# Designing a minibinder for a P-II family nitrogen regulator

The target is a P-II family nitrogen regulator from Desulfuromonadia.

Target sequence: MKLVEAIIKPAKVDEVKLALEEMGVEEIMETEVITHNHSCEGTMTYRGARYVVDMITRVRVDVVAADDLVAKVVKAIRGIAETGRREDCRILVLDYVEAY

Starting binder: GVPMRLKNGIELTVTFYPLPGGRWEVDVVADRPLTLDDLQDVIDNIHTYLHEEHGADFRLLQVDREANDEVVFYWQREPPPHQ

A model of the two together, with the target as the first chain:
């Protein structure tokens, strides 16, 4: 078993989850993450409200997959979430040292 | 994506994605760099589109500036004022 961790845009999460469930993946964890875009700092005001524009929202999707399923999982996630920009779909495949 | 055109002639491709809880992700790709002032016009165009398409008001939650020509907006669909 390996951990596949994908950081993707929020809009892609439901489609990814459905595709992985169809492949028999049983444990899907998701976490909202915020990254900071240091090249574009500041705030803007719209109709009296302030918005910080240097934060970028992603969702981290973690799945545990059998070793022989990992390549299919990665391919499915990339097919749904990849846009040609690295920051829109980043995938790690992690081995366990120990699991309790 | 939905084409939109700003007052200054910038062309946008706008894609709308529903999210859980009545939220929406709205992805904008422009044909040239957007200034912070341009974002006001972009937001107004999106707000008008959402209102006309759904017959509901929407509140802007967040602005994510991905690149100088790419921005993402998160919106909350508001409940009707009375039922």
């Amino acid at each position: 078993m390996k951990l596949v961790e994908a950081i993707i845009k929020p809009a892609k999460v439901d489609e990814v989850k459905l595709a992985l469930e169809e492949m028999g993946v049983e444990e899907i964890m998701e976490t909202e993450v915020i990254t900071h875009n240091h090249s574009c700092e500041g705030t803007m005001t719209y109709r009296g409200a302030r918005y910080v524009v240097d934060m970028i929202t992603r969702v981290r999707v973690d799945v545990v997959a059998a070793d022989d399923l990992v390549a299919k999982v990665v391919k499915a996630i990339r097919g749904i979430a990849e846009t040609g920009r690295r920051e829109d779909c980043r995938i790690l495949v992690l081995d366990y040292v120990e699991a309790y | 994506g939905v084409p939109m055109r700003l007052k200054n002639g910038i062309e946008l491709t706008v894609t709308f994605y529903p999210l859980p809880g009545g939220r929406w992700e709205v992805d904008v790709v422009a044909d040239r760099p957007l200034t912070l002032d341009d974002l006001q016009d972009v937001i107004d165009n999106i707000h008008t589109y959402l209102h006309e398409e759904h017959g509901a008001d929407f509140r802007l939650l967040q602005v994510d500036r991905e690149a100088n020509d790419e921005v993402v907006f998160y919106w909350q669909r508001e409940p009707p004022p009375h039922q």

All structures and outcomes described here are computed predictions, not measurements.

## 1. D64V

What does D64V, on the binder's fourth strand, do to the starting design?

Prediction: The modelled interaction gets weaker. Binder Asp64 lies against target Met55 and Ile56 and hydrogen-bonds to the backbone and side chain of target Thr57. Valine's side chain cannot form these bonds, which may explain why the variant has no reliable placement.

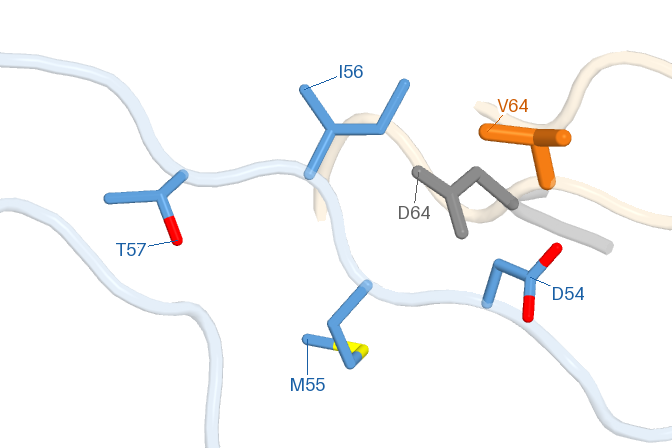
D64V, with the old side chain in gray, the new one in orange, and target Asp54, Met55, Ile56 and Thr57 in blue. In every panel, a dashed line is a polar contact in that particular model; the text follows the consensus of the predictions, so the two can differ.

## 2. D64E

How does D64E fare at the same position?

Prediction: It is superior by the score and becomes the current lead. Binder Glu64 keeps aspartate's contacts and also packs against target Thr57, perhaps through its longer reach. The gain comes although binder Asp44 and His47 lose their bonds to target Arg47, and binder Gln62 its bond to target Thr57.

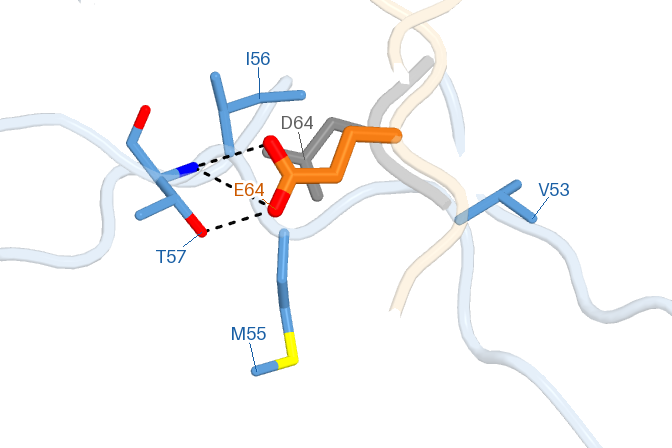
D64E beside target Val53, Met55, Ile56 and Thr57.

## 3. L19A

What follows from L19A on the second strand?

Prediction: The modelled interaction gets much weaker. Binder Leu19 rests on target Pro10, whereas the alanine variant cannot be placed with confidence. A methyl group is probably too small to cover the nonpolar proline ring.

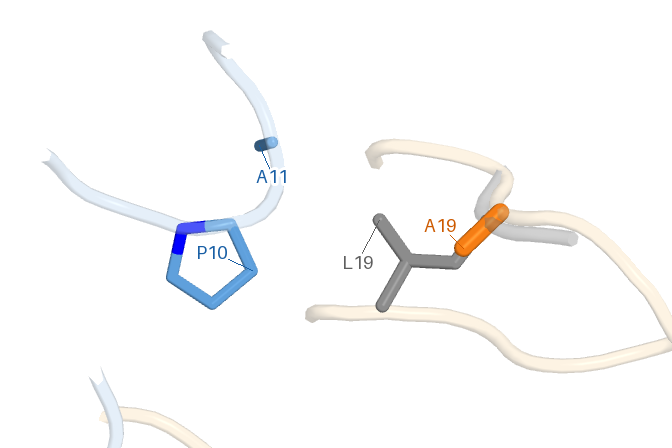
L19A, overlaid on the earlier design's pose, near target Pro10 and Ala11.

## 4. R23H

How does R23H on the third strand compare with the current lead?

Prediction: It is far inferior by the score. Binder Arg23 forms a salt bridge with target Glu32, while histidine makes no lasting contact, plausibly because it is shorter and mostly uncharged. Binder Glu66 also loses its bridge to target Arg85, and binder Tyr74 leaves target Pro10 and Thr57.

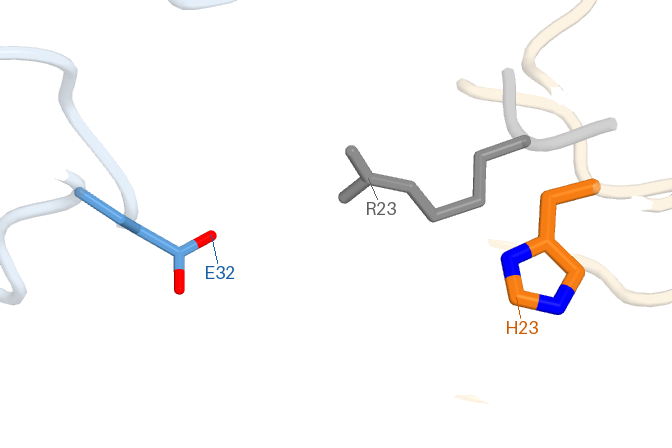
R23H with target Glu32.

## 5. Y17E

What is the effect of Y17E on the second strand?

Prediction: The modelled interaction becomes much weaker. Both side chains touch target Ala11, but binder Tyr74 loses its packing against target Thr57. The contacts hardly explain so large a drop, though a charge may suit this nonpolar spot less well than a ring.

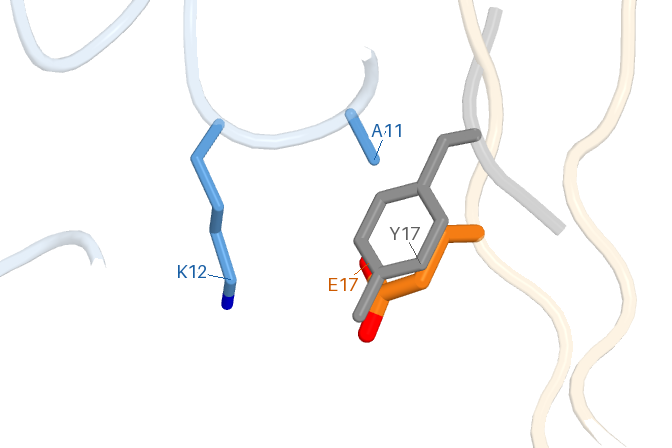
Y17E near target Ala11 and Lys12.

## 6. Q40E

What happens with Q40E in the first helix?

Prediction: The design is about level by the score, so the current lead stays. Binder residue 40 trades a hydrogen bond to the backbone of target Thr45 for packing against target Tyr46. Binder Leu36 reaches target Glu41, and binder Asp44 regains its salt bridge with target Arg47, so gains may offset the loss.

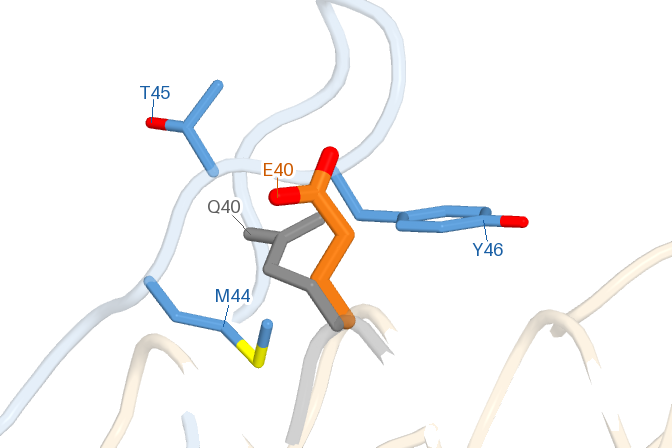
Q40E alongside target Met44, Thr45 and Tyr46.

## 7. I43R and L60R

How do I43R in the first helix and L60R on the fourth strand fare together?

Prediction: The modelled interaction gets far weaker. Binder Ile43 sits against target Met44 and Tyr46, and binder Leu60 meets target Tyr51 through packing and a backbone hydrogen bond. The variant has no dependable pose. Charges probably suit this hydrophobic patch poorly, but neither mutation can be blamed alone.

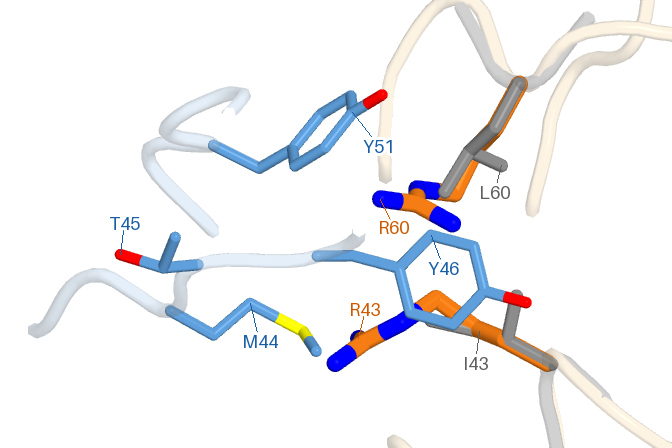
I43R and L60R, overlaid on the earlier design's pose, with target Met44, Thr45, Tyr46 and Tyr51.

## 8. V63M

Where does V63M, on the fourth strand, rank?

Prediction: It is inferior by the score. Methionine touches target Met44, Tyr51 and Val53, as valine does. Binder Gln40 and Asp44 gain contacts with target Met44 and Arg47, respectively, but binder Tyr74 parts from target Pro10 and Thr57. The longer side chain may shift how the binder sits.

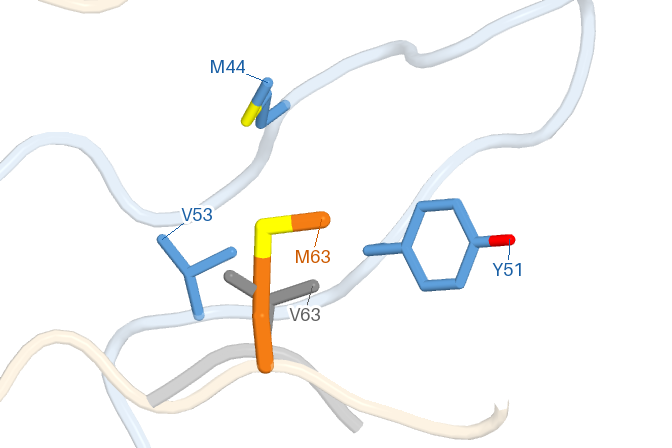
V63M among target Met44, Tyr51 and Val53.

## 9. L61M

What does L61M do on the same strand?

Prediction: The modelled interaction is essentially unchanged, and the mutation is not kept. Either side chain only grazes target Tyr51, so probably little depends on this swap.

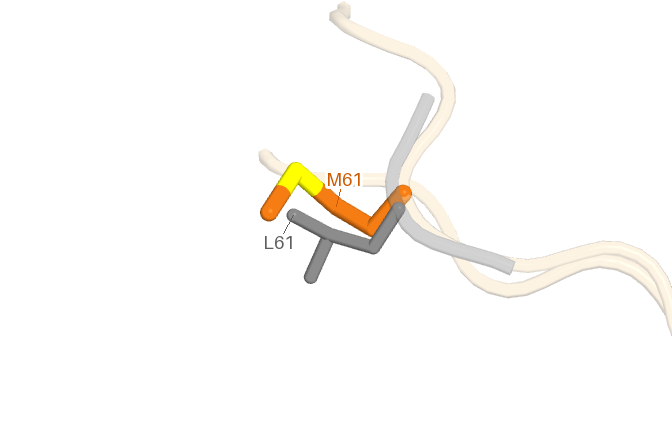
L61M, with no target residue close enough to be drawn.

## 10. D44E and H47L

What comes of pairing D44E with H47L in the first helix?

Prediction: The modelled interaction gets weaker. Binder Glu44 keeps aspartate's hydrogen bond to target Tyr46 and adds packing there. Binder Leu47 also meets that tyrosine, whereas histidine only brushes target Arg47. These contacts do not explain the decline, and the mutations' effects cannot be separated.

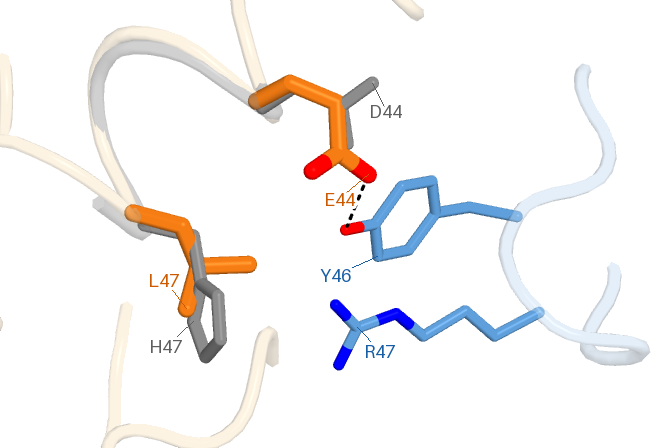
D44E and H47L near target Tyr46 and Arg47.

## 11. L60F

How does the design respond to L60F on the fourth strand?

Prediction: The modelled interaction gets stronger, and L60F joins D64E in the current lead. Binder Leu60 contacts only target Tyr51, while phenylalanine packs against target Met44, Tyr46 and Tyr51. Its ring seems to fill this patch well enough to outweigh a lost backbone hydrogen bond to target Tyr51. Elsewhere in the binder, Leu36 and Gln40 gain packing, while Val63 and Tyr74 lose some.

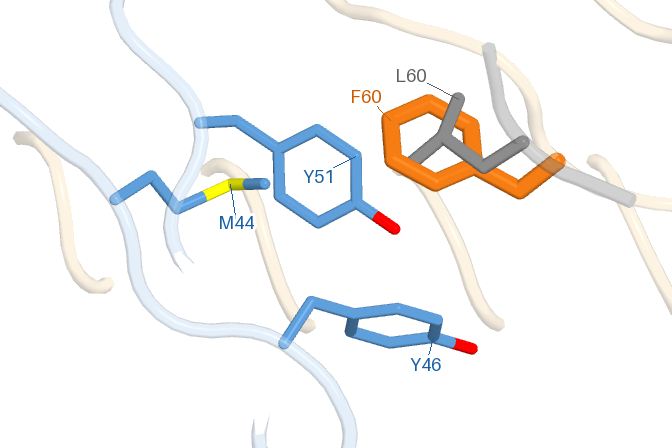
L60F with target Met44, Tyr46 and Tyr51.

## 12. E64D

What happens when E64D puts aspartate back on the fourth strand?

Prediction: The design is about equal by the score, so the current lead keeps Glu64. Aspartate gives up packing against target Met55 and Thr57 but retains the hydrogen bonds to the latter, suggesting that the carboxylate matters more than length here. Gains elsewhere, including a salt bridge from binder Glu25 to target Lys9, may also compensate.

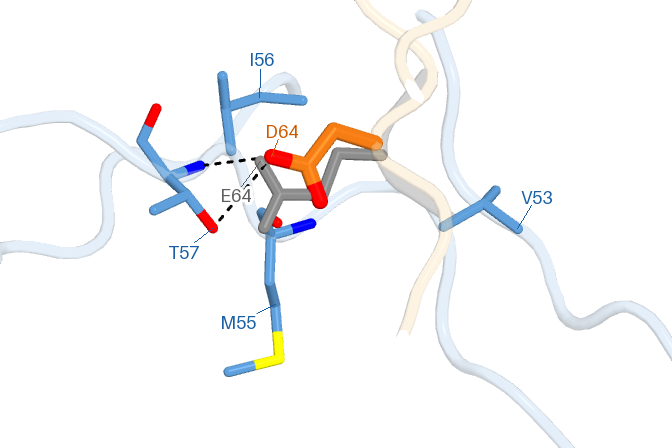
E64D beside target Val53, Met55, Ile56 and Thr57.

## 13. R65K and E66W

How do the fourth-strand mutations R65K and E66W fare as a pair?

Prediction: They are far inferior by the score. Binder Lys65 keeps arginine's contacts with target Val53 but loses target Asn37 and Cys40. Binder Trp66 lies against target Lys9, Ile56 and Arg58, without glutamate's salt bridges to target Arg58 and Arg85. Binder Asp27 also loses its bridge to target Lys9. Lost charge pairing is a plausible cause, though neither mutation is tested alone.

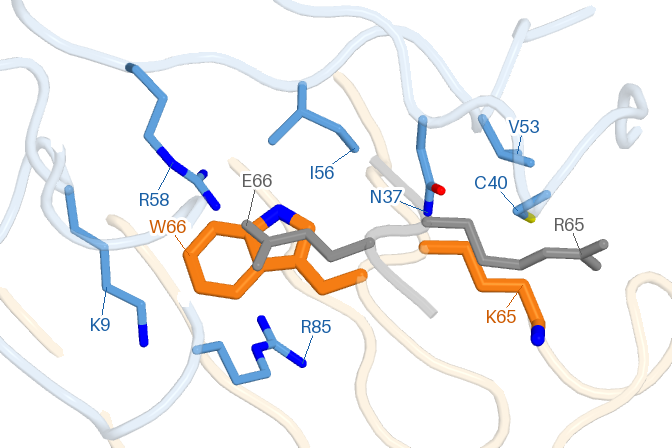
R65K and E66W amid target Lys9, Asn37, Cys40, Val53, Ile56, Arg58 and Arg85.

## 14. L36A and F60D

What results from L36A in the first helix with F60D on the fourth strand?

Prediction: The modelled interaction gets much weaker. Binder Leu36 covers target Thr43 and Val53, and binder Phe60 covers target Met44, Tyr46 and Tyr51. The variant cannot be positioned reliably. Both mutations remove hydrophobic bulk, so either or both could be responsible.

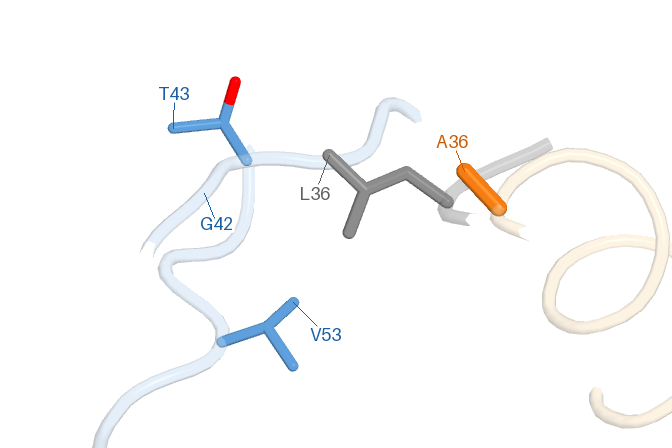
L36A near target Gly42, Thr43 and Val53.

## 15. E64D and V72T

How does E64D fare alongside V72T on the fifth strand?

Prediction: The design is superior by the score and becomes the current lead. Binder Val72 has no persistent target contact, whereas threonine, similar in size but bearing a hydroxyl, hydrogen-bonds to target Lys9. Binder Asp64 again packs less but keeps its bonds to target Thr57. Since E64D alone makes little difference in design 12, the gain probably comes from V72T, at least alongside aspartate.

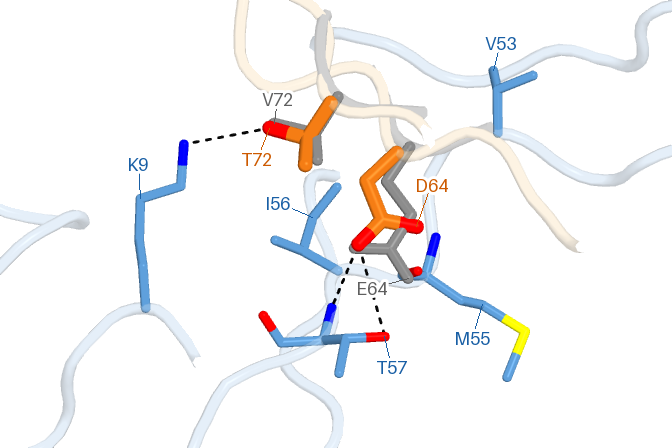
E64D and V72T with target Lys9, Val53, Met55, Ile56 and Thr57.

## 16. E66D

What is the effect of E66D on the fourth strand?

Prediction: The modelled interaction gets far weaker. Binder Asp66 keeps the salt bridge to target Arg58 but loses the one to target Arg85, along with a backbone hydrogen bond to target Asn37. Binder Val63 also leaves target Val53. Aspartate appears too short to bridge both arginines.

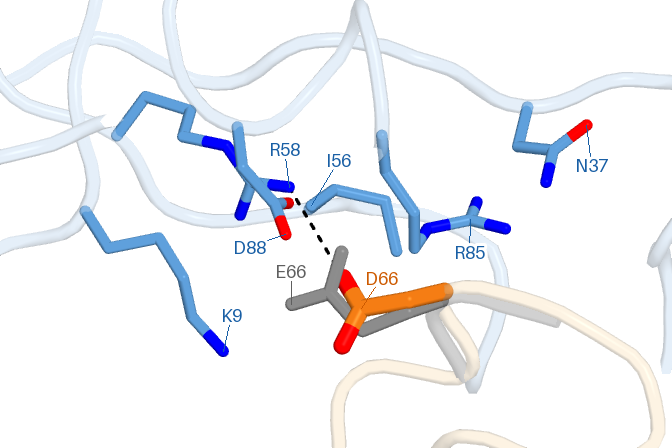
E66D among target Lys9, Asn37, Ile56, Arg58, Arg85 and Asp88.

## Which design ranks highest?

Design 15 ranks highest and is far superior to the start by the score. It carries L60F and V72T, with position 64 back at the starting aspartate.

Final binder: GVPMRLKNGIELTVTFYPLPGGRWEVDVVADRPLTLDDLQDVIDNIHTYLHEEHGADFRFLQVDREANDEVTFYWQREPPPHQ

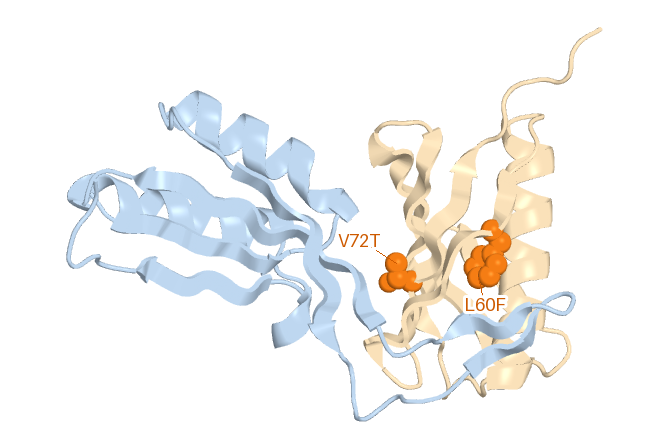
The whole final complex, with the target in pale blue, the binder in pale orange, and side chains that differ from the start as orange spheres.

## What does this target want from a binder?

The predictions favor an interface built around the binder's fourth strand. There they prefer phenylalanine at 60 against target Met44, Tyr46 and Tyr51, compact valine at 63, and either acidic residue at 64 to hydrogen-bond with target Thr57. Binder Arg65 pairs its backbone with target Val53, and glutamate at 66 reaches target Arg58 and Arg85.

Around this strand, they favor keeping binder Leu36 and Ile43 hydrophobic, with binder Tyr17 and Leu19 covering target Pro10 and Ala11. Binder Thr72 joins binder Glu25 and Asp27 as a polar partner for target Lys9. Arginine is preferred to histidine at binder position 23, although its salt bridge is not among the final contacts.

The predictions argue against charges at binder position 17 and, judging from paired mutations, at 43 and 60. They also disfavor shortening 19 or 66, lengthening 63, and putting valine at 64.